# Shaping a minibinder for a bacterial DUF4359 protein

The starting design was a 91-residue minibinder with three helices and a long, acidic loop, set against a bacterial DUF4359 domain-containing protein. All structures and binding effects described here were computed, and none was measured.

Target sequence: MESSWLPPRFSLGKMSFLATFGATSFACLGAAMAITNPTPAAYSRYATHQLTQYAQSNICAEAPTAFGLKEECRSLLKSNQPEIQSFIMSHTDRRNFFFFSVYTTDLAIASFLPSYQLQTIGLFQGFYVVRMEQ

Starting binder sequence: DIVTKIQLKLFIIIILIILYLIEQRKKQKKENGEEEEENDFELLRDVFSDDYYYNDDDFYEEDPNARLRRFLIHIIAILLIINILISLIFA

The predicted pose of the binder on its target:
């Protein structure tokens, strides 16, 4: 038999509801950030998409239309997407901060192209490039 | 009192968004192949998972369902932030 059943929570007033909703929302936000922290596989797919769109828009678009060179450029880009994804995965360093992740990618594609280092923040299942250095 | 009612409405909206995402994920799993349904905890975890954002045969294009899911997750985060701000301002 319980010697006391006076739960302190039953004494909460209207002002306590305000604090309770605030504290609950803060806890839910923290949990949501932790479970939506992106994975390295998701980053590799995101980065592959961004790189291939950039290459299609800035490299293939400048190719002459004659003899189907523009279409051949796009075809090569499409057929090599798995290789591009593998390259990105092998050249990316992930730092996990529990609520979000930071991805550092070294883009040294070819000796005739500039090399870049990208820093990308992953949170809420999204990716946001915050720094690009050469 | 009015402030508390607004906060409650925001939580109700968040719950409705989560239920919508769960139903959409359940439909997606059913259409891709009937697997025995896991418990609701695993389904909820799947909703917030980033398994397949760019699963496309052409240029790894983003799945429209994944784009909608990401958008709704951002909406949930914004609503939670609004609740926190309301609590801080009217505390």
């Amino acid at each position: 038999m319980e010697s006391s059943w006076l739960p302190p929570r039953f004494s909460l007033g209207k002002m306590s509801f305000l604090a309770t909703f605030g504290a609950t929302s803060f806890a839910c936000l923290g949990a949501a950030m932790a479970i939506t922290n992106p994975t390295p596989a998701a980053y590799s797919r995101y980065a592959t998409h961004q790189l291939t769109q950039y290459a299609q828009s800035n490299i293939c678009a400048e190719a002459p239309t004659a003899f189907g060179l523009k279409e051949e450029c796009r075809s090569l880009l499409k057929s090599n997407q798995p290789e591009i994804q593998s390259f990105i995965m092998s050249h990316t360093d992930r730092r996990n901060f529990f609520f979000f992740s930071v991805y550092t990618t070294d883009l040294a594609i070819a000796s005739f192209l500039p090399s870049y280092q990208l820093q990308t923040i992953g949170l809420f299942q999204g990716f946001y490039v915050v720094r690009m250095e050469q | 009192d009015i402030v508390t009612k607004i906060q409650l409405k925001l939580f109700i909206i968040i719950i409705l968004i989560i239920l919508y995402l769960i139903e959409q994920r359940k439909k997606q799993k059913k259409e891709n192949g009937e697997e025995e349904e896991e418990n609701d905890f695993e389904l909820l975890r799947d909703v917030f998972s980033d398994d397949y954002y760019y699963n496309d045969d052409d240029f790894y294009e983003e799945d429209p369902n994944a784009r909608l899911r990401r958008f709704l997750i951002h909406i949930i985060a914004i609503l939670l932030i609004i609740n926190i701000l309301i609590s801080l301002i009217f505390a």

The binder's first helix laid Thr4, Gln7, Leu8 and Phe11 against target Phe21. Its second helix reached target Ile35 and Thr36 through Phe48, and the long loop ran past target Arg45, Tyr46, Lys78 and Gln81. The third helix stretched from target Phe124, Gln125 and Tyr128 to a largely nonpolar surface around target Phe26 and Leu29. Every mutation was made in the binder, and each trial was built on and compared with the best design so far.

## The first and third helices

Trial 1 changed leucine 8 to asparagine and phenylalanine 90 to alanine, and the variant came out far behind in the prediction. Leu8 had rested on target Phe21, while Phe90 had only grazed target Leu18. No reliable pose emerged afterward. Both mutations removed nonpolar surface, a plausible cost beside these greasy residues, but their effects could not be separated.

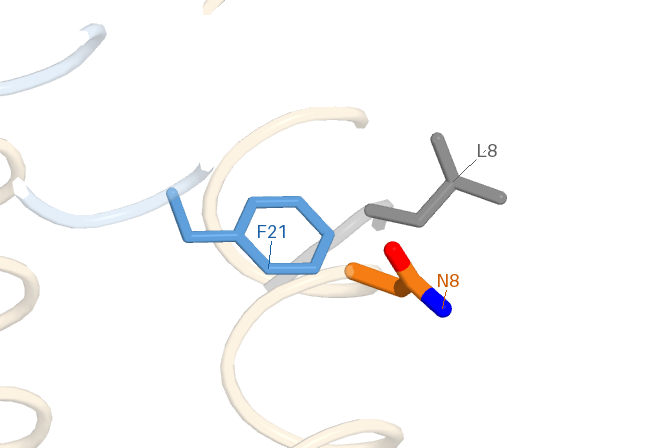
Leucine 8 to asparagine beside target Phe21, with the old side chain in gray, the new one in orange and target residues in blue. Only one of the repeated predictions is pictured each time, with dashes for its possible hydrogen bonds; the text counts only contacts that most of the models share.

Trial 2 combined phenylalanine 11 to tyrosine, arginine 25 to methionine and aspartate 58 to glutamate, leaving predicted binding about the same. Tyr11 stayed against target Phe21 and added hydrogen bonds to its backbone and to target Ser25, in place of some packing. Glu58 met target Lys78 more lightly than aspartate had, and binder position 25 had no lasting contact either way. The starting design remained the best.

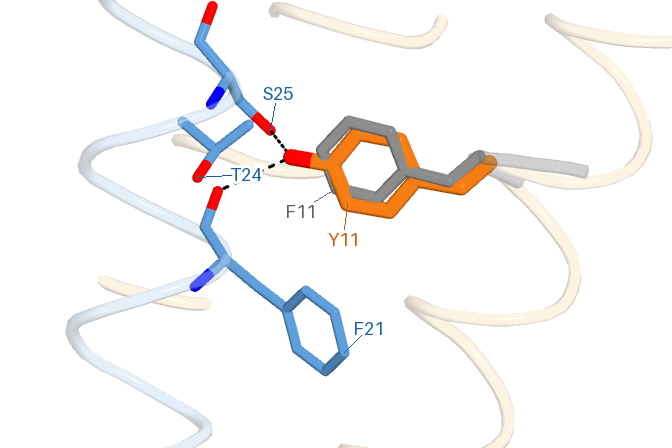
Phenylalanine 11 to tyrosine, with target Phe21, Thr24 and Ser25.

With lysine 5 to alanine, aspartate 40 to glutamate and isoleucine 84 to alanine, trial 3 was predicted to bind more weakly. Ile84 had packed against target Ser25 and Phe26, whereas alanine only brushed Ser25. Losing that packing with nothing in return may have mattered. The other two positions made no stable target contact, though they could have acted through the binder's fold.

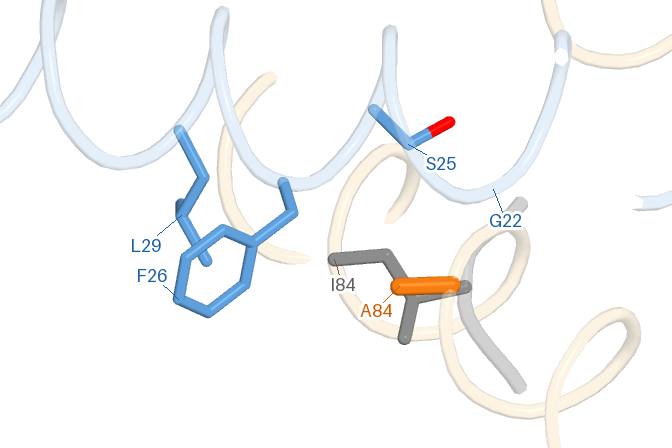
Isoleucine 84 to alanine among target Gly22, Ser25, Phe26 and Leu29.

## Around the target's Phe124 and Gln125

Trial 4, aspartate 58 to glutamine with arginine 70 to lysine, came out behind in the prediction. The original side chains had lain against target Lys78 and Gln125, respectively, and the variant could not be placed with confidence. Glutamine removed a negative charge near a lysine, while lysine kept arginine's charge but lacked its broad, flat tip. Either difference could have been responsible.

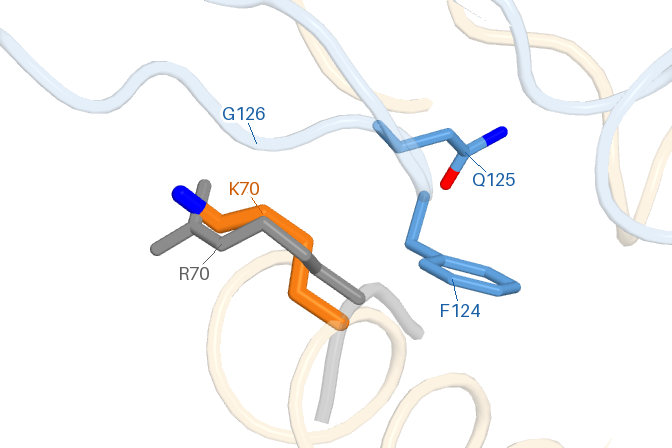
Arginine 70 to lysine near target Phe124, Gln125 and Gly126.

Weaker binding was also predicted for trial 5, histidine 74 to isoleucine. His74 had both packed on target Phe124 and hydrogen-bonded to target Tyr128. Isoleucine kept the packing but could not form the bond, and binder Ile73 lost touch with target Gln125. New contacts in the long loop did not make up the difference, suggesting that nonpolar bulk alone was insufficient here.

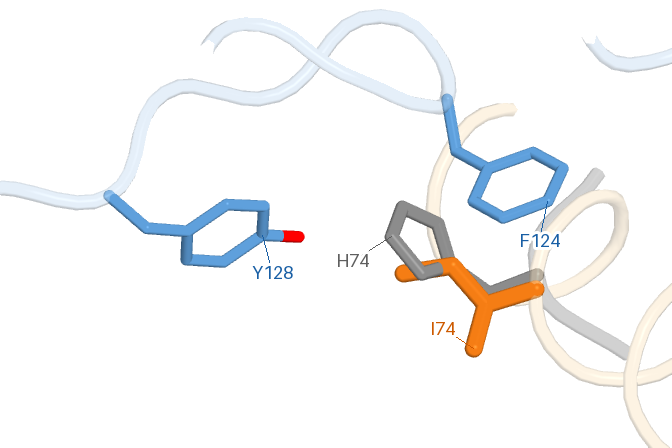
Histidine 74 to isoleucine beside target Phe124 and Tyr128.

Trial 6 changed aspartate 50 to glycine and was predicted to bind more tightly. Asp50 had hydrogen-bonded to the backbone of target Thr39. Glycine gave that up and only skimmed target Gln125, but the backbone of binder Val47 gained a hydrogen bond to Gln125. Glycine's conformational freedom may have let the end of the second helix settle more favorably. This became the best design so far.

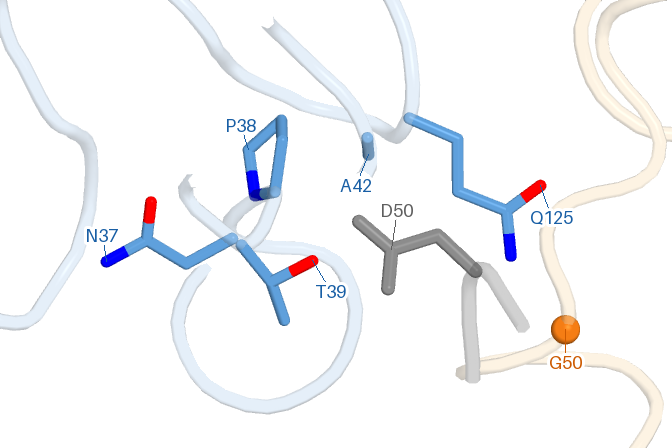
Aspartate 50 to glycine, with target Asn37, Pro38, Thr39, Ala42 and Gln125.

## The edges of the helical contact

In trial 7, arginine 69 to phenylalanine and phenylalanine 90 to methionine put the variant far behind in the prediction. Arg69 had made only glancing contact with target Gln125, as had Phe90 with target Leu18, yet no dependable pose remained. Such light contacts did not explain so large a loss. Phe90 had also been replaced in trial 1, which hinted at a role for its ring without isolating one.

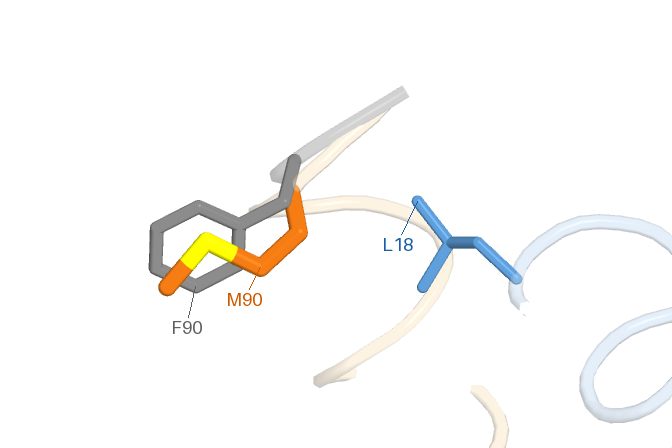
Phenylalanine 90 to methionine next to target Leu18.

Trial 8 brought together phenylalanine 11 to tyrosine, asparagine 39 to threonine and arginine 45 to tyrosine, and came out ahead in the prediction. Tyr11 again traded packing for hydrogen bonds to target Phe21 and Ser25. Binder Tyr45 reached target Ile35, where the arginine had made no lasting contact, and binder position 39 still had no steady partner. An aromatic ring against isoleucine was a plausible gain, although it was not tested alone. All three mutations were carried forward.

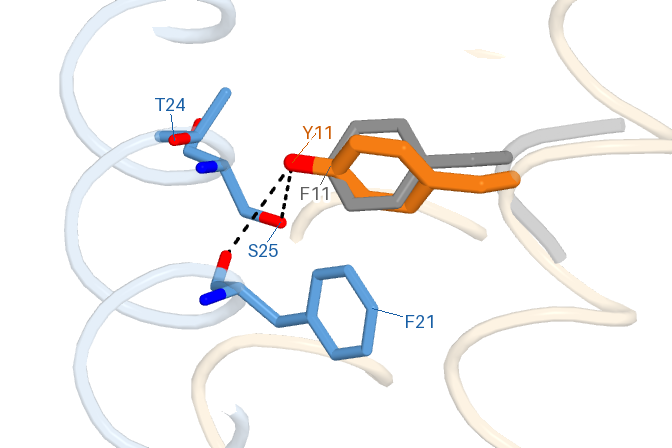
Phenylalanine 11 to tyrosine facing target Phe21, Thr24 and Ser25.

Predicted binding was essentially unchanged in trial 9, leucine 8 to isoleucine. Leu8 by then only grazed target Phe21, and isoleucine packed against it more fully, while the long loop picked up contacts too. Either nonpolar shape apparently served, and Leu8 stayed.

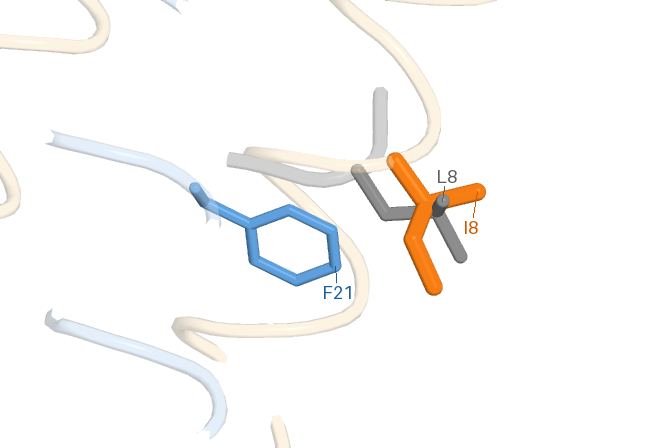
Leucine 8 to isoleucine against target Phe21.

## The long loop and the helices flanking it

Trial 10 changed tyrosine 53 to methionine, arginine 70 to leucine and isoleucine 86 to tyrosine, and was predicted to bind far more weakly. Tyr53 had packed on target Arg45 and Tyr46, Arg70 had rested on target Gln125, and Ile86 had brushed target Leu18. The variant found no convincing pose. An aromatic ring suits both arginine and tyrosine neighbors, so its removal was one possible cause among three.

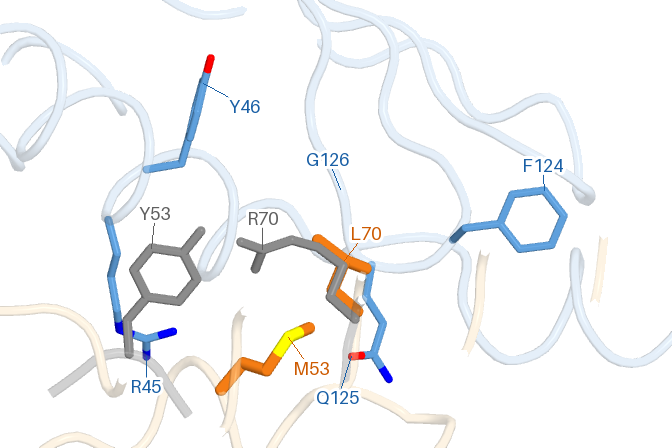
Arginine 70 to leucine and tyrosine 53 to methionine, overlaid on the earlier design's pose, with target Arg45, Tyr46, Phe124, Gln125 and Gly126.

Glutamine 7 to isoleucine and phenylalanine 59 to leucine left trial 11 far behind in the prediction. Ile7 packed on target Phe21 as glutamine had, but Leu59 kept only target Gln81, losing Thr52. The binder shifted, and its Thr4, Val47 and Phe48 lost contacts with target Phe21, Gln125 and Ile35, respectively. The ring at 59 may have anchored the loop, though the mutation at 7 could also have contributed.

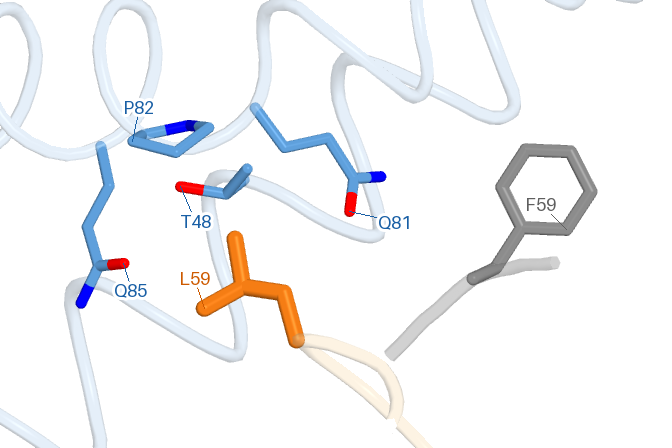
Phenylalanine 59 to leucine, with the old binder overlaid on the new pose, near target Thr48, Gln81, Pro82 and Gln85.

Trial 12 returned tyrosine 11 to phenylalanine and came out level in the prediction. The side chain's hydrogen bonds gave way to packing on target Phe21, Thr24 and Ser25. Either ring therefore seemed adequate, which pointed to the mutations at 39 or 45 as the source of the gain in trial 8. Tyr11 was retained.

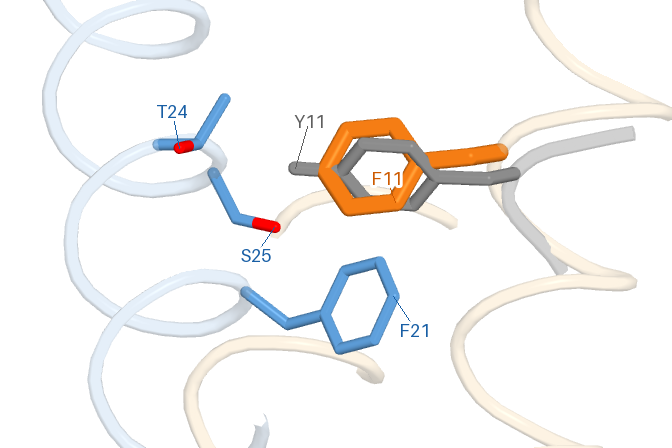
Tyrosine 11 to phenylalanine, with target Phe21, Thr24 and Ser25.

Trial 13 combined threonine 4 to aspartate, phenylalanine 59 to methionine and isoleucine 86 to tryptophan, and much weaker binding was predicted. Thr4 had lain against target Phe21, Phe59 against target Thr52 and Gln81, and Ile86 lightly against target Leu18. No trustworthy pose was obtained. A charge beside an aromatic face, a missing ring in the loop and extra bulk at 86 were all possible causes.

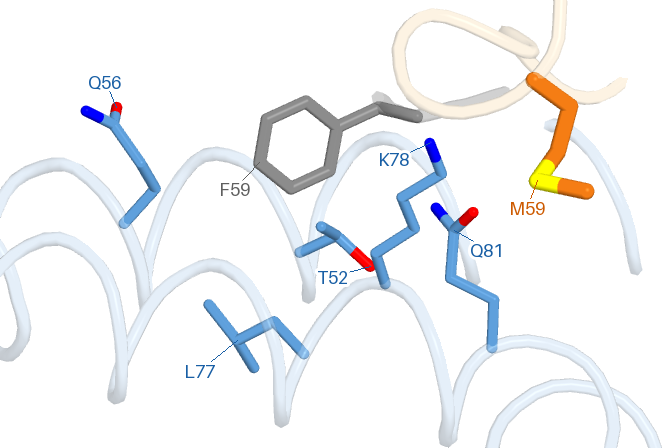
Phenylalanine 59 to methionine, overlaid on the earlier design's pose, among target Thr52, Gln56, Leu77, Lys78 and Gln81.

## Along the third helix and back to the second

Arginine 70 to tryptophan, alone in trial 14, came out behind in the prediction. Tryptophan left target Gln125 to pack on and hydrogen-bond with target Tyr128, while binder Ile73 lost its contacts with target Thr36 and Gln125. The new interactions apparently did not repay the old ones. Together with the lysine and leucine variants, this suggested that arginine's particular shape and polarity suited the site.

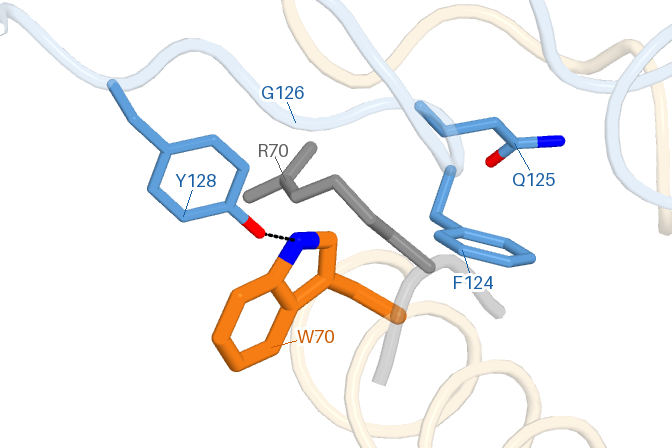
Arginine 70 to tryptophan beside target Phe124, Gln125, Gly126 and Tyr128.

Trial 15, isoleucine 84 to serine, made little difference to predicted binding. Packing on target Ser25 and Phe26 was replaced by a hydrogen bond to the Phe26 backbone, and binder Asn83 gained one to target Ser25. Bulk was thus not essential. The hydroxyl may have offered compensation that alanine could not, or the loss in trial 3 came from its other mutations. Ile84 stayed.

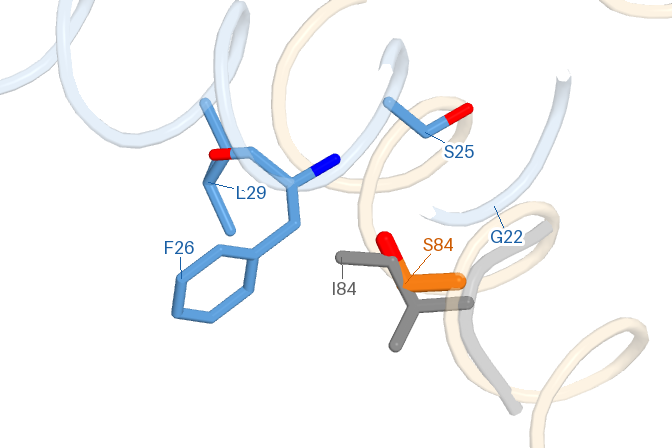
Isoleucine 84 to serine among target Gly22, Ser25, Phe26 and Leu29.

The variant in trial 16, tyrosine 53 to glutamate with alanine 77 to tryptophan, was predicted to bind far more weakly. Tyr53 had packed on target Arg45 and Tyr46, and Ala77 on target Phe124, but the new complex had no well-defined pose. Tryptophan may have crowded a space that fitted a methyl group. Glutamate, despite the nearby arginine, also gave up the ring's packing surface.

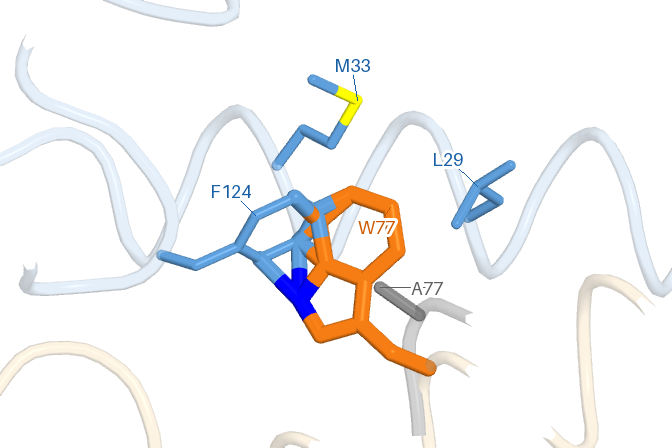
Alanine 77 to tryptophan near target Leu29, Met33 and Phe124.

Trial 17 paired phenylalanine 48 to leucine with tyrosine 53 to phenylalanine, and tighter binding was predicted. Leu48 preserved the packing on target Ile35 and Thr36 and the backbone hydrogen bond to target Gln125. Phe53 still lay against target Arg45 and Tyr46, so the hydroxyl seemed dispensable. Elsewhere, binder Phe59 gained a backbone hydrogen bond to target Gln81 and binder Arg69 lost its bond to target Gln125. These small differences did not clearly explain the gain. Both mutations entered the best design so far.

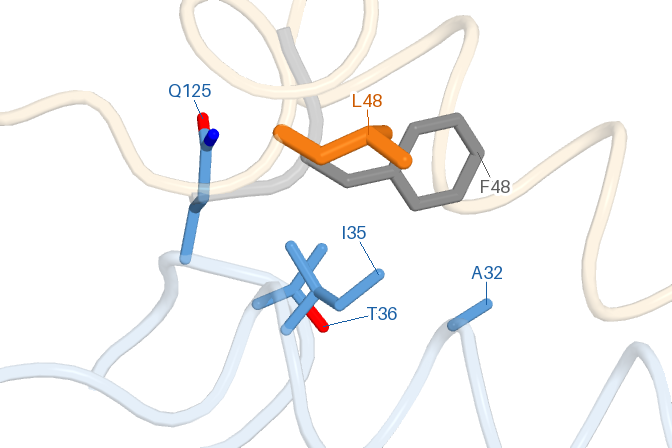
Phenylalanine 48 to leucine, with target Ala32, Ile35, Thr36 and Gln125.

Trial 18, glutamine 28 to arginine with histidine 74 to glutamate, finished far behind in the prediction. Binder position 28 made no stable contact before or after, and Glu74 kept both the packing on target Phe124 and the hydrogen bond to target Tyr128. However, binder Val47, Asp51 and Phe59 lost contacts with target Gln125, Ala42 and Leu77, respectively. A negative charge may have suited this aromatic site poorly, but the local contacts did not account for the loss, and Arg28 could not be excluded.

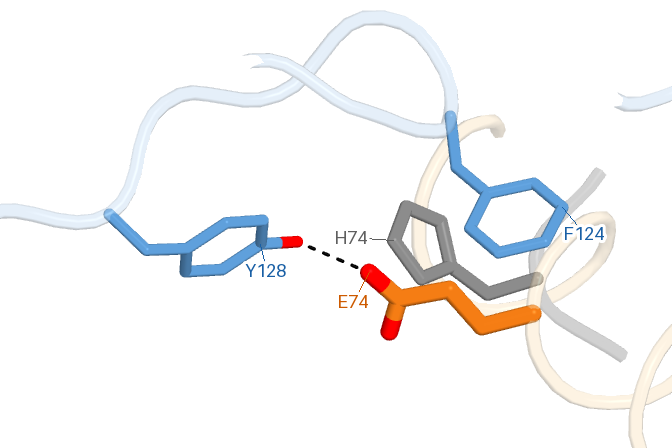
Histidine 74 to glutamate beside target Phe124 and Tyr128.

## What the target wants from a binder

The best design overall came from trial 17 and was predicted to bind far more tightly than the start, with a confidently modelled interface. It carried Tyr11, Thr39, Tyr45, Leu48, Gly50 and Phe53.

Its sequence: DIVTKIQLKLYIIIILIILYLIEQRKKQKKENGEEEEETDFELLYDVLSGDYFYNDDDFYEEDPNARLRRFLIHIIAILLIINILISLIFA

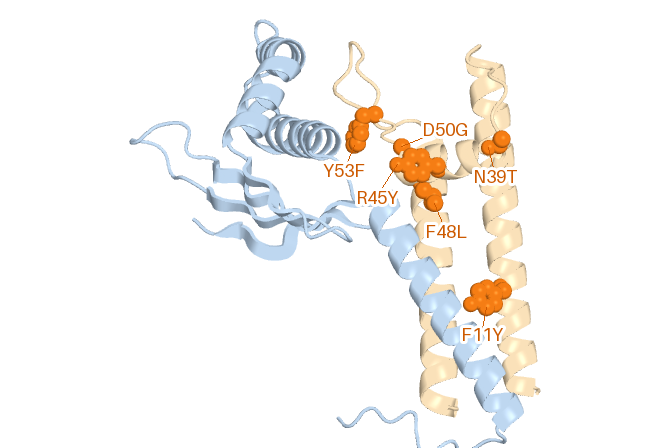
The whole final complex, with the target in pale blue, the binder in pale orange and side chains differing from the start as orange spheres.

The predictions favored an aromatic ring at binder position 11 against target Phe21, with either leucine or isoleucine at 8. Near target Ile35, they favored Tyr45 and Leu48, although both arrived alongside other mutations. Gly50 was the one improvement isolated on its own, and it came with a backbone hydrogen bond to target Gln125.

In the loop, the favored designs kept rings at 53, against target Arg45 and Tyr46, and at 59, near target Lys78 and Gln81. On the third helix they kept Arg70 beside target Gln125 and His74 at target Phe124 and Tyr128, and single replacements at either position weakened predicted binding. Position 84 accepted either isoleucine's packing or serine's hydrogen bond.

With less certainty, since these mutations came in groups, the predictions argued against removing the rings at 53, 59 or 90, enlarging Ala77 or Ile86, and placing acidic or polar replacements at 4 and 8 beside target Phe21. They favored preserving the fit across the whole interface over adding a contact at any one spot.